Substitutions in a minibinder against 5-formyltetrahydrofolate cyclo-ligase

The target is 5-formyltetrahydrofolate cyclo-ligase from Staphylococcaceae: MSKKESRKQMIERLSNLDEEYKQQQENVLKSELLDYIKGNDFKSVGIVLSMPHEMDTDKIILSLLDDGIEVYNPVCDYEEKVMHFYPFTTMDEVKKDEKGIRIPPVTTPYNDFDLVVVPGLVFDEEGYRIGYGGGYYDKFLKDFQGHKVSVIFEEQFGEVEKESHDIPVDFIITPERKLNAKAGR

The starting binder, and first parent sequence, has 65 residues: MVTISRSEAEELVDMLLDEPLDNEGLGEAIRLAVAFFRAMKKNEGEDSFEVPEDDLEESKRILGL

In silico complex, binder last:
């Protein structure tokens, strides 16, 4: 099955989840991610400003700031085809880029935070993923030295065709389990 | 609201999800694909169904149709 078809099938599957079930699962995921971050004493986190169809990250971001944890959001440079992270301070300063993606003010980039939360559509148990395309996270993760975690629904597990330049995540959190994907490789 | 065939909705979703990330309006492409998937599920078994006219127009704009 092609990556295109896998993305389509997963977006369809996630779109068709029962709304009450999905919200309950998202609440668990948010709680488990926050506990993971605090339990590992991470002080700085890279995490997306979610799109409307993604797991909502706004409350997670605000909770991290309340705990004194630094938050950085990704901004894509579509001309250079690279991604850099920039500090988040307040929702009032958030705006949309040319593709409708929410971003913080583009000030001074900082990529050397402790943990990145890596988005994706399909994951295998070894931490490989099919993303939304473009390869921005694979390029970023090539040089990233911190911890890599993903927060997903169990329904997002599937087959991932591995390529030589793909960078897997180390840890996967679902509502049912915390999976050490690195250990399984 | 406008009427769209199931096959046209499936084709639009295929094209929307085939767009590379460096295409303008990628966030809207995924939102629109989700909206069409939900419409297809809501109207399961029907060969055509209604969708918001704005969603169809935006899909065509993103795809250059």
């Amino acid at each position: 099955m092609s990556k295109k078809e896998s993305r389509k099938q997963m977006i369809e599957r996630l779109s068709n989840l029962d709304e009450e079930y999905k919200q309950q699962q998202e609440n668990v995921l948010k709680s488990e991610l926050l506990d993971y971050i605090k339990g590992n004493d991470f002080k700085s986190v890279g995490i997306v400003l979610s799109m409307p169809h993604e797991m909502d990250t706004d409350k997670i971001i605000l909770s991290l700031l309340d705990d004194g944890i630094e938050v950085y959001n990704p901004v894509c440079d579509y001309e250079e085809k690279v991604m850099h992270f920039y500090p988040f301070t307040t929702m009032d300063e958030v705006k949309k880029d040319e593709k409708g993606i929410r971003i913080p003010p583009v000030t001074t980039p900082y990529n050397d935070f402790d943990l990145v939360v890596v988005p994706g559509l399909v994951f295998d148990e070894e931490g490989y993923r099919i993303g939304y395309g473009g390869g921005y996270y694979d390029k970023f993760l090539k040089d990233f030295q911190g911890h890599k975690v993903s927060v997903i629904f169990e329904e997002q597990f599937g087959e991932v065709e591995k390529e030589s330049h793909d960078i897997p995540v180390d840890f996967i959190i679902t509502p049912e389990r915390k999976l050490n994907a690195k250990a399984g490789r | 609201m406008v009427t769209i065939s199931r096959s046209e909705a499936e084709e639009l979703v295929d094209m929307l999800l085939d767009e590379p990330l460096d295409n303008e309006g990628l966030g809207e492409a995924i939102r629109l694909a989700v909206a069409f998937f939900r419409a297809m599920k809501k109207n399961e078994g029907e060969d055509s169904f209604e969708v918001p006219e704005d969603d169809l127009e935006e899909s065509k704009r993103i795809l250059g149709l």

All structures and binding outcomes here are computed, not measured.

Does E24D strengthen how the binder holds onto the target? No, binding is predicted to get weaker. The binder's E24 sits in a loop and only grazes the target's K99, and with the shorter aspartate the candidate cannot be placed reliably on the target. So faint a contact does not explain the loss. The parent sequence keeps E24.

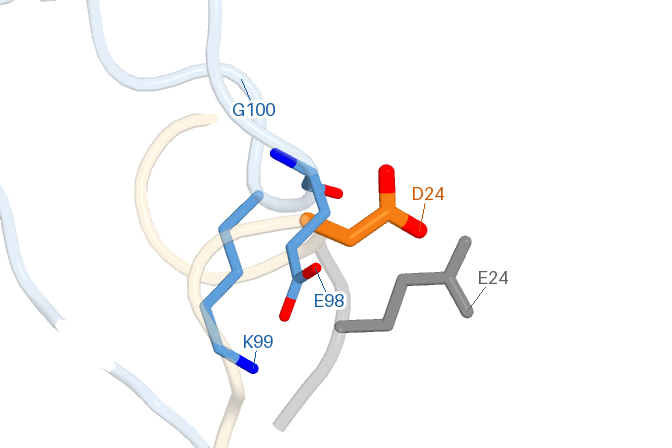
E24D laid onto the parent's pose near target E98, K99 and G100, with the old side chain gray, the new one orange and target residues blue. Dashes in these pictures mark polar contacts in a single prediction; the discussion ignores those that don't recur across predictions.

Can I order L17R without worrying about losing binding? No, predicted binding drops sharply. In the binder's first helix, L17 rests against the target's K8 and I11, whereas the arginine candidate has no dependable bound structure. A positive charge probably suits neither the nonpolar I11 nor the positive K8, and the substitution is discarded.

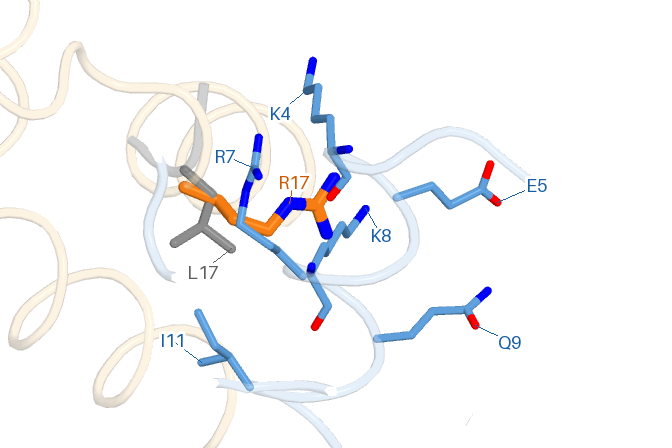
L17R laid onto the parent's pose, with target residues including R7, K8 and I11.

What happens to binding of the target when the binder carries V13N? Binding is expected to deteriorate. V13, in the binder's first helix, just brushes the target's K8, and asparagine leaves the binding arrangement uncertain. That contact offers little explanation, though a polar residue with a weak preference for helices might unsettle the binder itself. V13 stays.

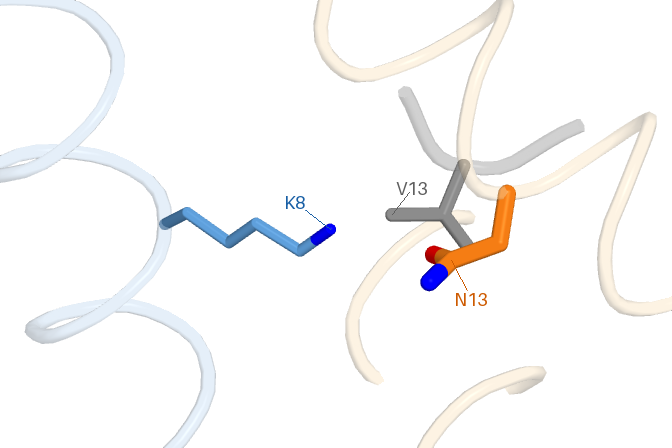
V13N beside the target's K8.

Does D14E make the binder–target association less stable? Yes, the modelled association becomes less stable. D14 forms a salt bridge from the binder's first helix to the target's K8, and no trustworthy pose emerges with glutamate. Since the charge is unchanged, the extra methylene may put the carboxylate at a less useful distance. The parent sequence retains D14.

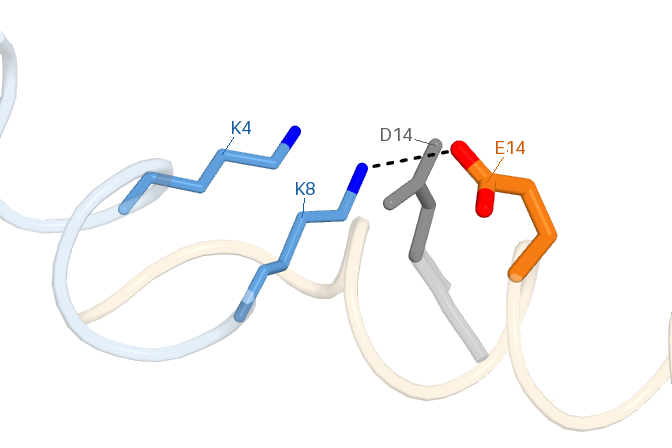
D14E with the target's K4 and K8.

In which direction does F37Y push binding? Downward, according to the prediction. F37, in the binder's second helix, lies against the target's K8, I11 and E12, while the tyrosine candidate's placement is doubtful. Tyrosine adds only a hydroxyl, which suggests that the tip of the ring lacks either room or a partner for a polar group. F37 is kept.

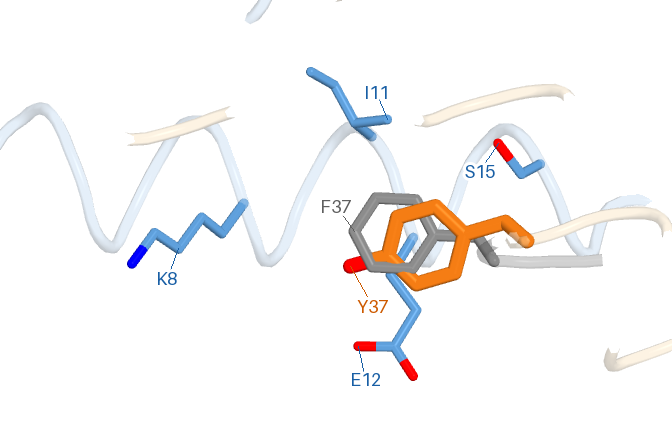
F37Y among the target's K8, I11, E12 and S15.

Does L17E strengthen the binder's hold on the target? No, computed binding gets weaker, and L17 stays. Glutamate in this first-helix position could in principle pair with the target's K8, but leucine's contacts with K8 and I11 give way to an unreliable pose. With both charges faring worse than leucine, the likely need is for nonpolar surface against I11 and the hydrocarbon stem of K8.

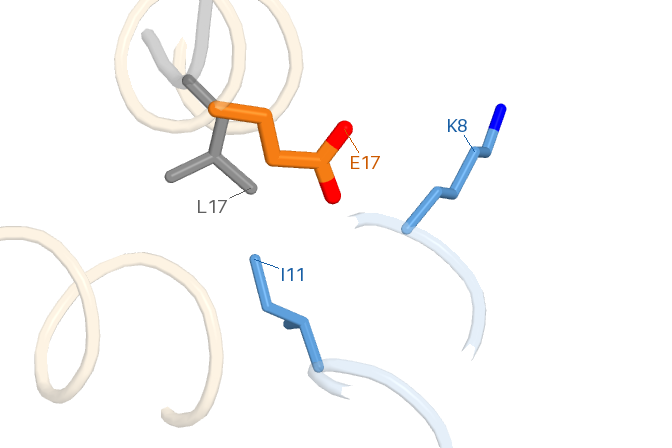
L17E next to the target's K8 and I11.

Can I order I30Y without risking weaker binding? No, binding is predicted to drop. I30, in the binder's second helix, nestles among the target's M51, H53 and Y132. With tyrosine there is no convincing bound arrangement, perhaps because the longer, rigid side chain does not fit the same space. I30 remains.

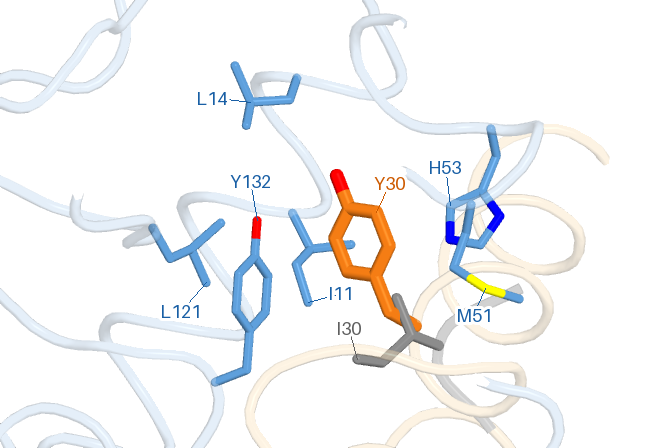
I30Y with target residues including M51, H53 and Y132.

What happens to binding when the binder carries K41N? Binding is predicted to improve. Lysine and asparagine both touch the target's N16 from the binder's second helix. Elsewhere, binder I30 loses contact with target H53, and binder R38 is no longer close to the like-charged target K22. Less repulsion from a lysine-rich surface may contribute, although the contacts do not settle the cause. This candidate becomes the parent sequence.

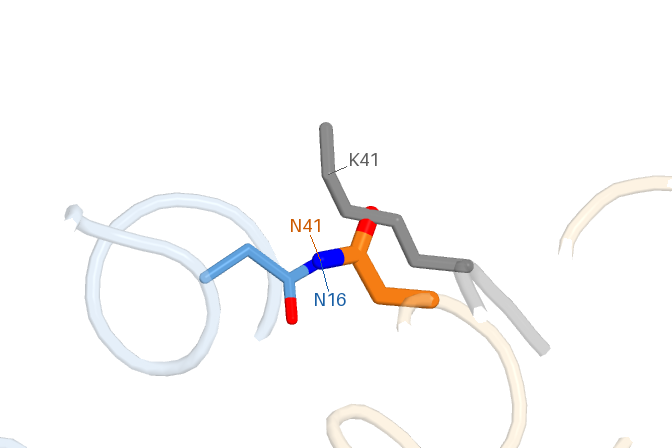
K41N beside the target's N16.

Does D18H make the association less stable? No, predicted stability is about the same. In the current parent, D18 of the first helix leans on the target's K4 and forms a salt bridge with it. Histidine makes a hydrogen bond to the same lysine, so one polar interaction appears to stand in for another. With no clear gain, D18 remains.

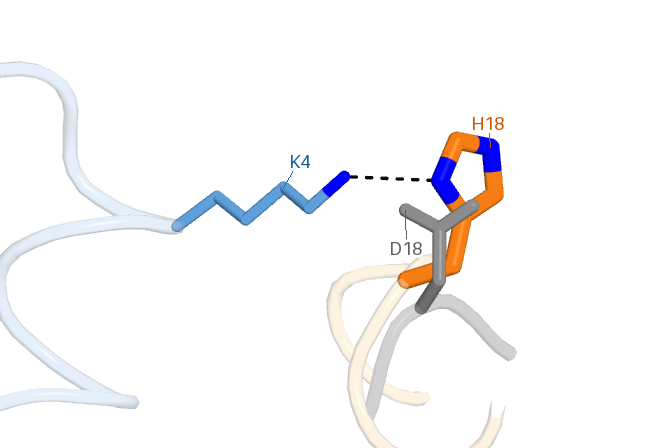
D18H with the target's K4.

In which direction does P20F push binding? Steeply upward, in the prediction. P20, in the binder's first helix, has no lasting contact with the target, whereas phenylalanine reaches the target's I11, M51 and Y132. The binder settles into a different position: its D18 and D22 gain salt bridges to target K8 and K4, respectively, and its L21 meets target R7. Meanwhile, binder I30 gives up M51 and Y132, and binder F37 leaves K8. The new ring probably covers this hydrophobic patch well, and removing proline may also steady the helix. The candidate, which also carries K41N, becomes the parent sequence.

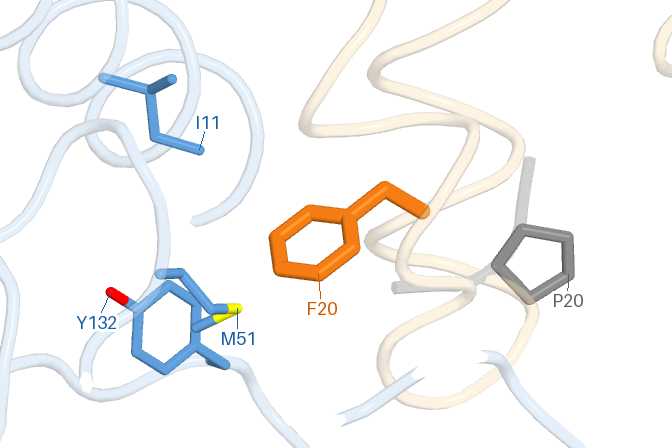
P20F with target I11, M51 and Y132, the old binder laid onto the new pose.

Does E10R strengthen how the binder holds onto the target? No, modelled binding stays roughly where it was. E10, in the binder's first helix, makes no consistent contact, while arginine forms a salt bridge with the target's E12. Such a pair may gain little over leaving both charges in water. The substitution is not carried forward.

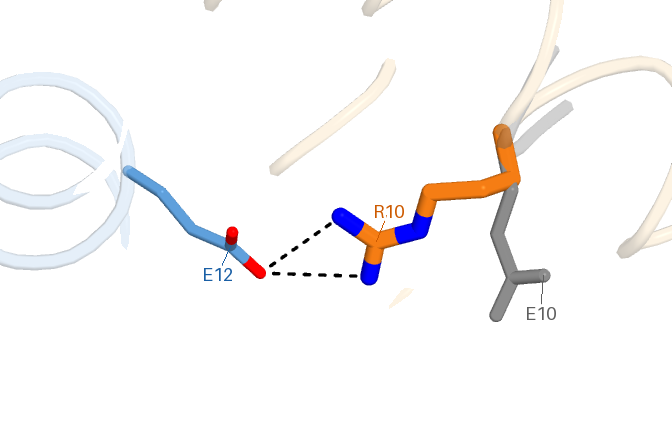
E10R and the target's E12.

Can I order L21N without worrying about losing binding? No, binding is expected to drop. From the binder's first helix, L21 lies along the target's R7 and K8, but asparagine only skims target R7 and Y132. Binder L17 and F20 lose target I11, and binder D18 loses its bridge to K8. New contacts from binder F37 to K8 and from binder R38 to target S15 apparently do not compensate. Leucine seems to help seat the helix, and it stays.

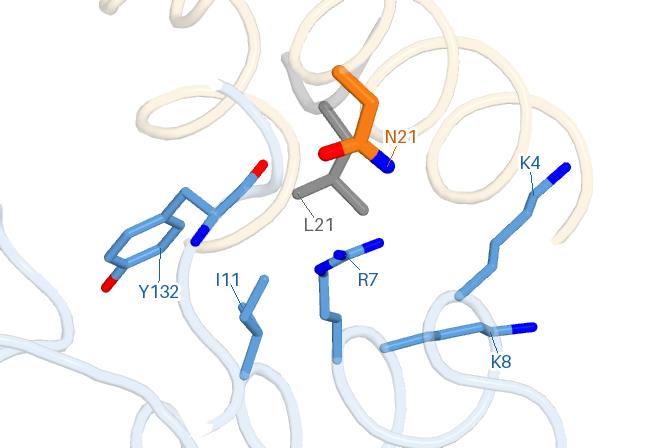
L21N with the target's K4, R7, K8, I11 and Y132.

What happens to binding when the binder carries L26V? Computed binding stays about level. The binder's loop residue L26 rests on the target's K99, which the shorter valine hardly reaches, and binder E28 gains a salt bridge to target K96. The changes may offset each other, or the leucine contact may matter little. The parent sequence keeps L26.

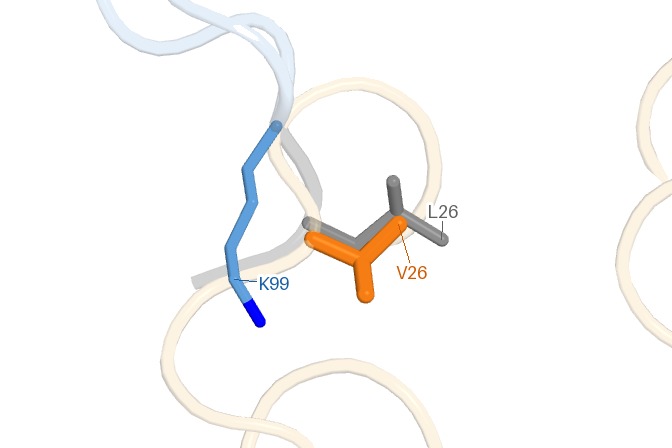
L26V beside the target's K99.

Does F37H make the binder–target association less stable? Yes, it is predicted to become far less stable. In the binder's second helix, F37 now covers the target's I11, E12 and S15. Histidine touches target E12, S15 and N16, with hydrogen bonds to N16 and the backbone of E12, but it leaves I11. Binder N41 gains a hydrogen bond to N16, while binder R38 loses its bond to the S15 backbone. Together with F37Y, this suggests that a wholly nonpolar ring is worth more here than added polar bonds. F37 stays.

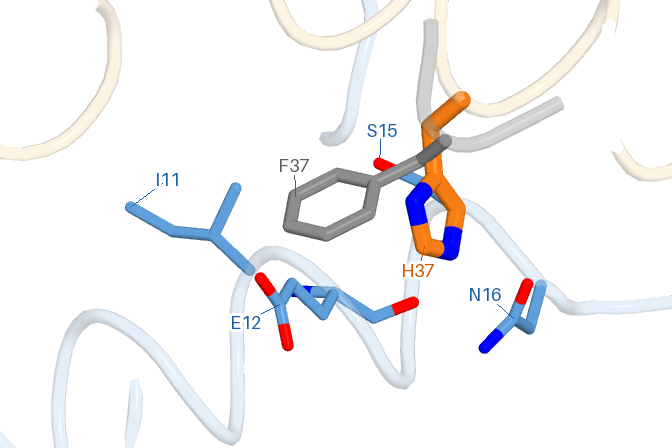
F37H among the target's I11, E12, S15 and N16.

In which direction does F20K push binding? Sharply downward, by the prediction. Phenylalanine links the binder's first helix to the target's I11, M51 and Y132, whereas lysine finds no stable partner. The binder moves on the target, undoing the contacts that its D18, L21 and D22 gained with P20F. Binder E19 instead pairs with target R7, binder E28 makes a backbone hydrogen bond with target K99, and binder I30 returns to M51. Since this candidate also lacks the proline, the ring itself probably supplies much of the benefit of P20F. F20 is kept.

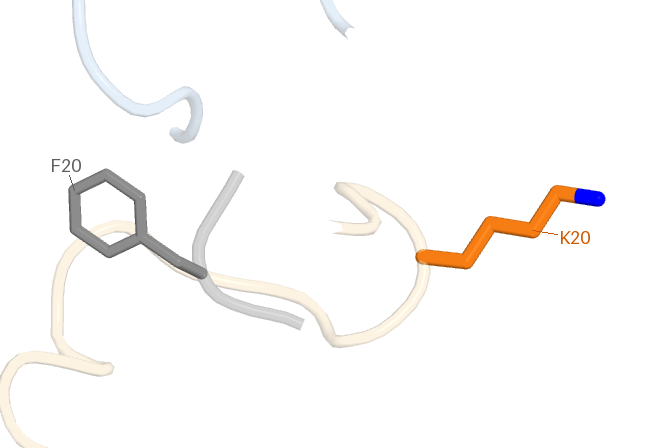
F20K, with the old binder laid onto the new pose.

Does E24M strengthen the binder's hold on the target? No, predicted binding gets weaker. In this parent, the loop residue E24 lies against the target's Y78 and K81 and forms a salt bridge with K81. Methionine touches target Y136 instead. Along with E24D, tried on an earlier parent, this suggests that both charge and reach matter. E24 remains.

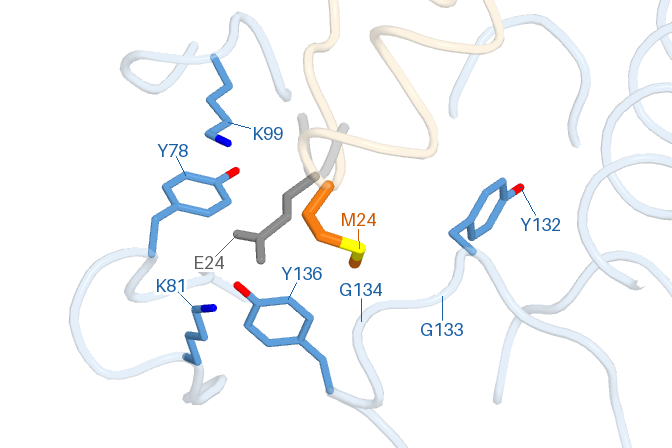
E24M with target residues including Y78, K81 and Y136.

The best design carries P20F and K41N, and is predicted to bind far better than the start, with a confidently modelled interface: MVTISRSEAEELVDMLLDEFLDNEGLGEAIRLAVAFFRAMNKNEGEDSFEVPEDDLEESKRILGL

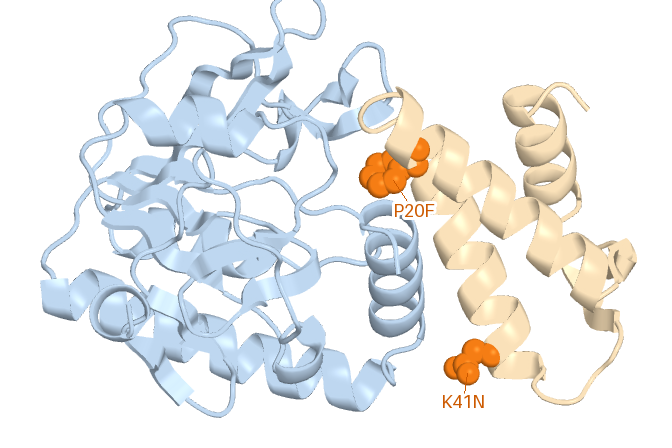
The final complex, with the target pale blue, the binder pale orange and the side chains of binder F20 and N41 as orange spheres.

The predictions favor a nonpolar core around the target's I11, formed by binder L17, F20, I30 and F37, with F20 also reaching target M51 and Y132. They prefer phenylalanine at positions 20 and 37, isoleucine at 30, and leucine at 17 and at 21, which lies along target R7 and K8.

Around that core, they favor acidic side chains facing the target's lysines: binder D14, D18 and D22 toward K4 and K8, and binder E24 toward K81. Asparagine is preferred to lysine at binder position 41, and the modelled interface also has backbone hydrogen bonds from binder N23 and G27 to target K99.

The predictions argue against charged or polar groups in the core, and against changing the length of the acids at positions 14 and 24. An added salt bridge or hydrogen bond does not by itself improve predicted binding, least of all when it costs nonpolar contact with the target's I11.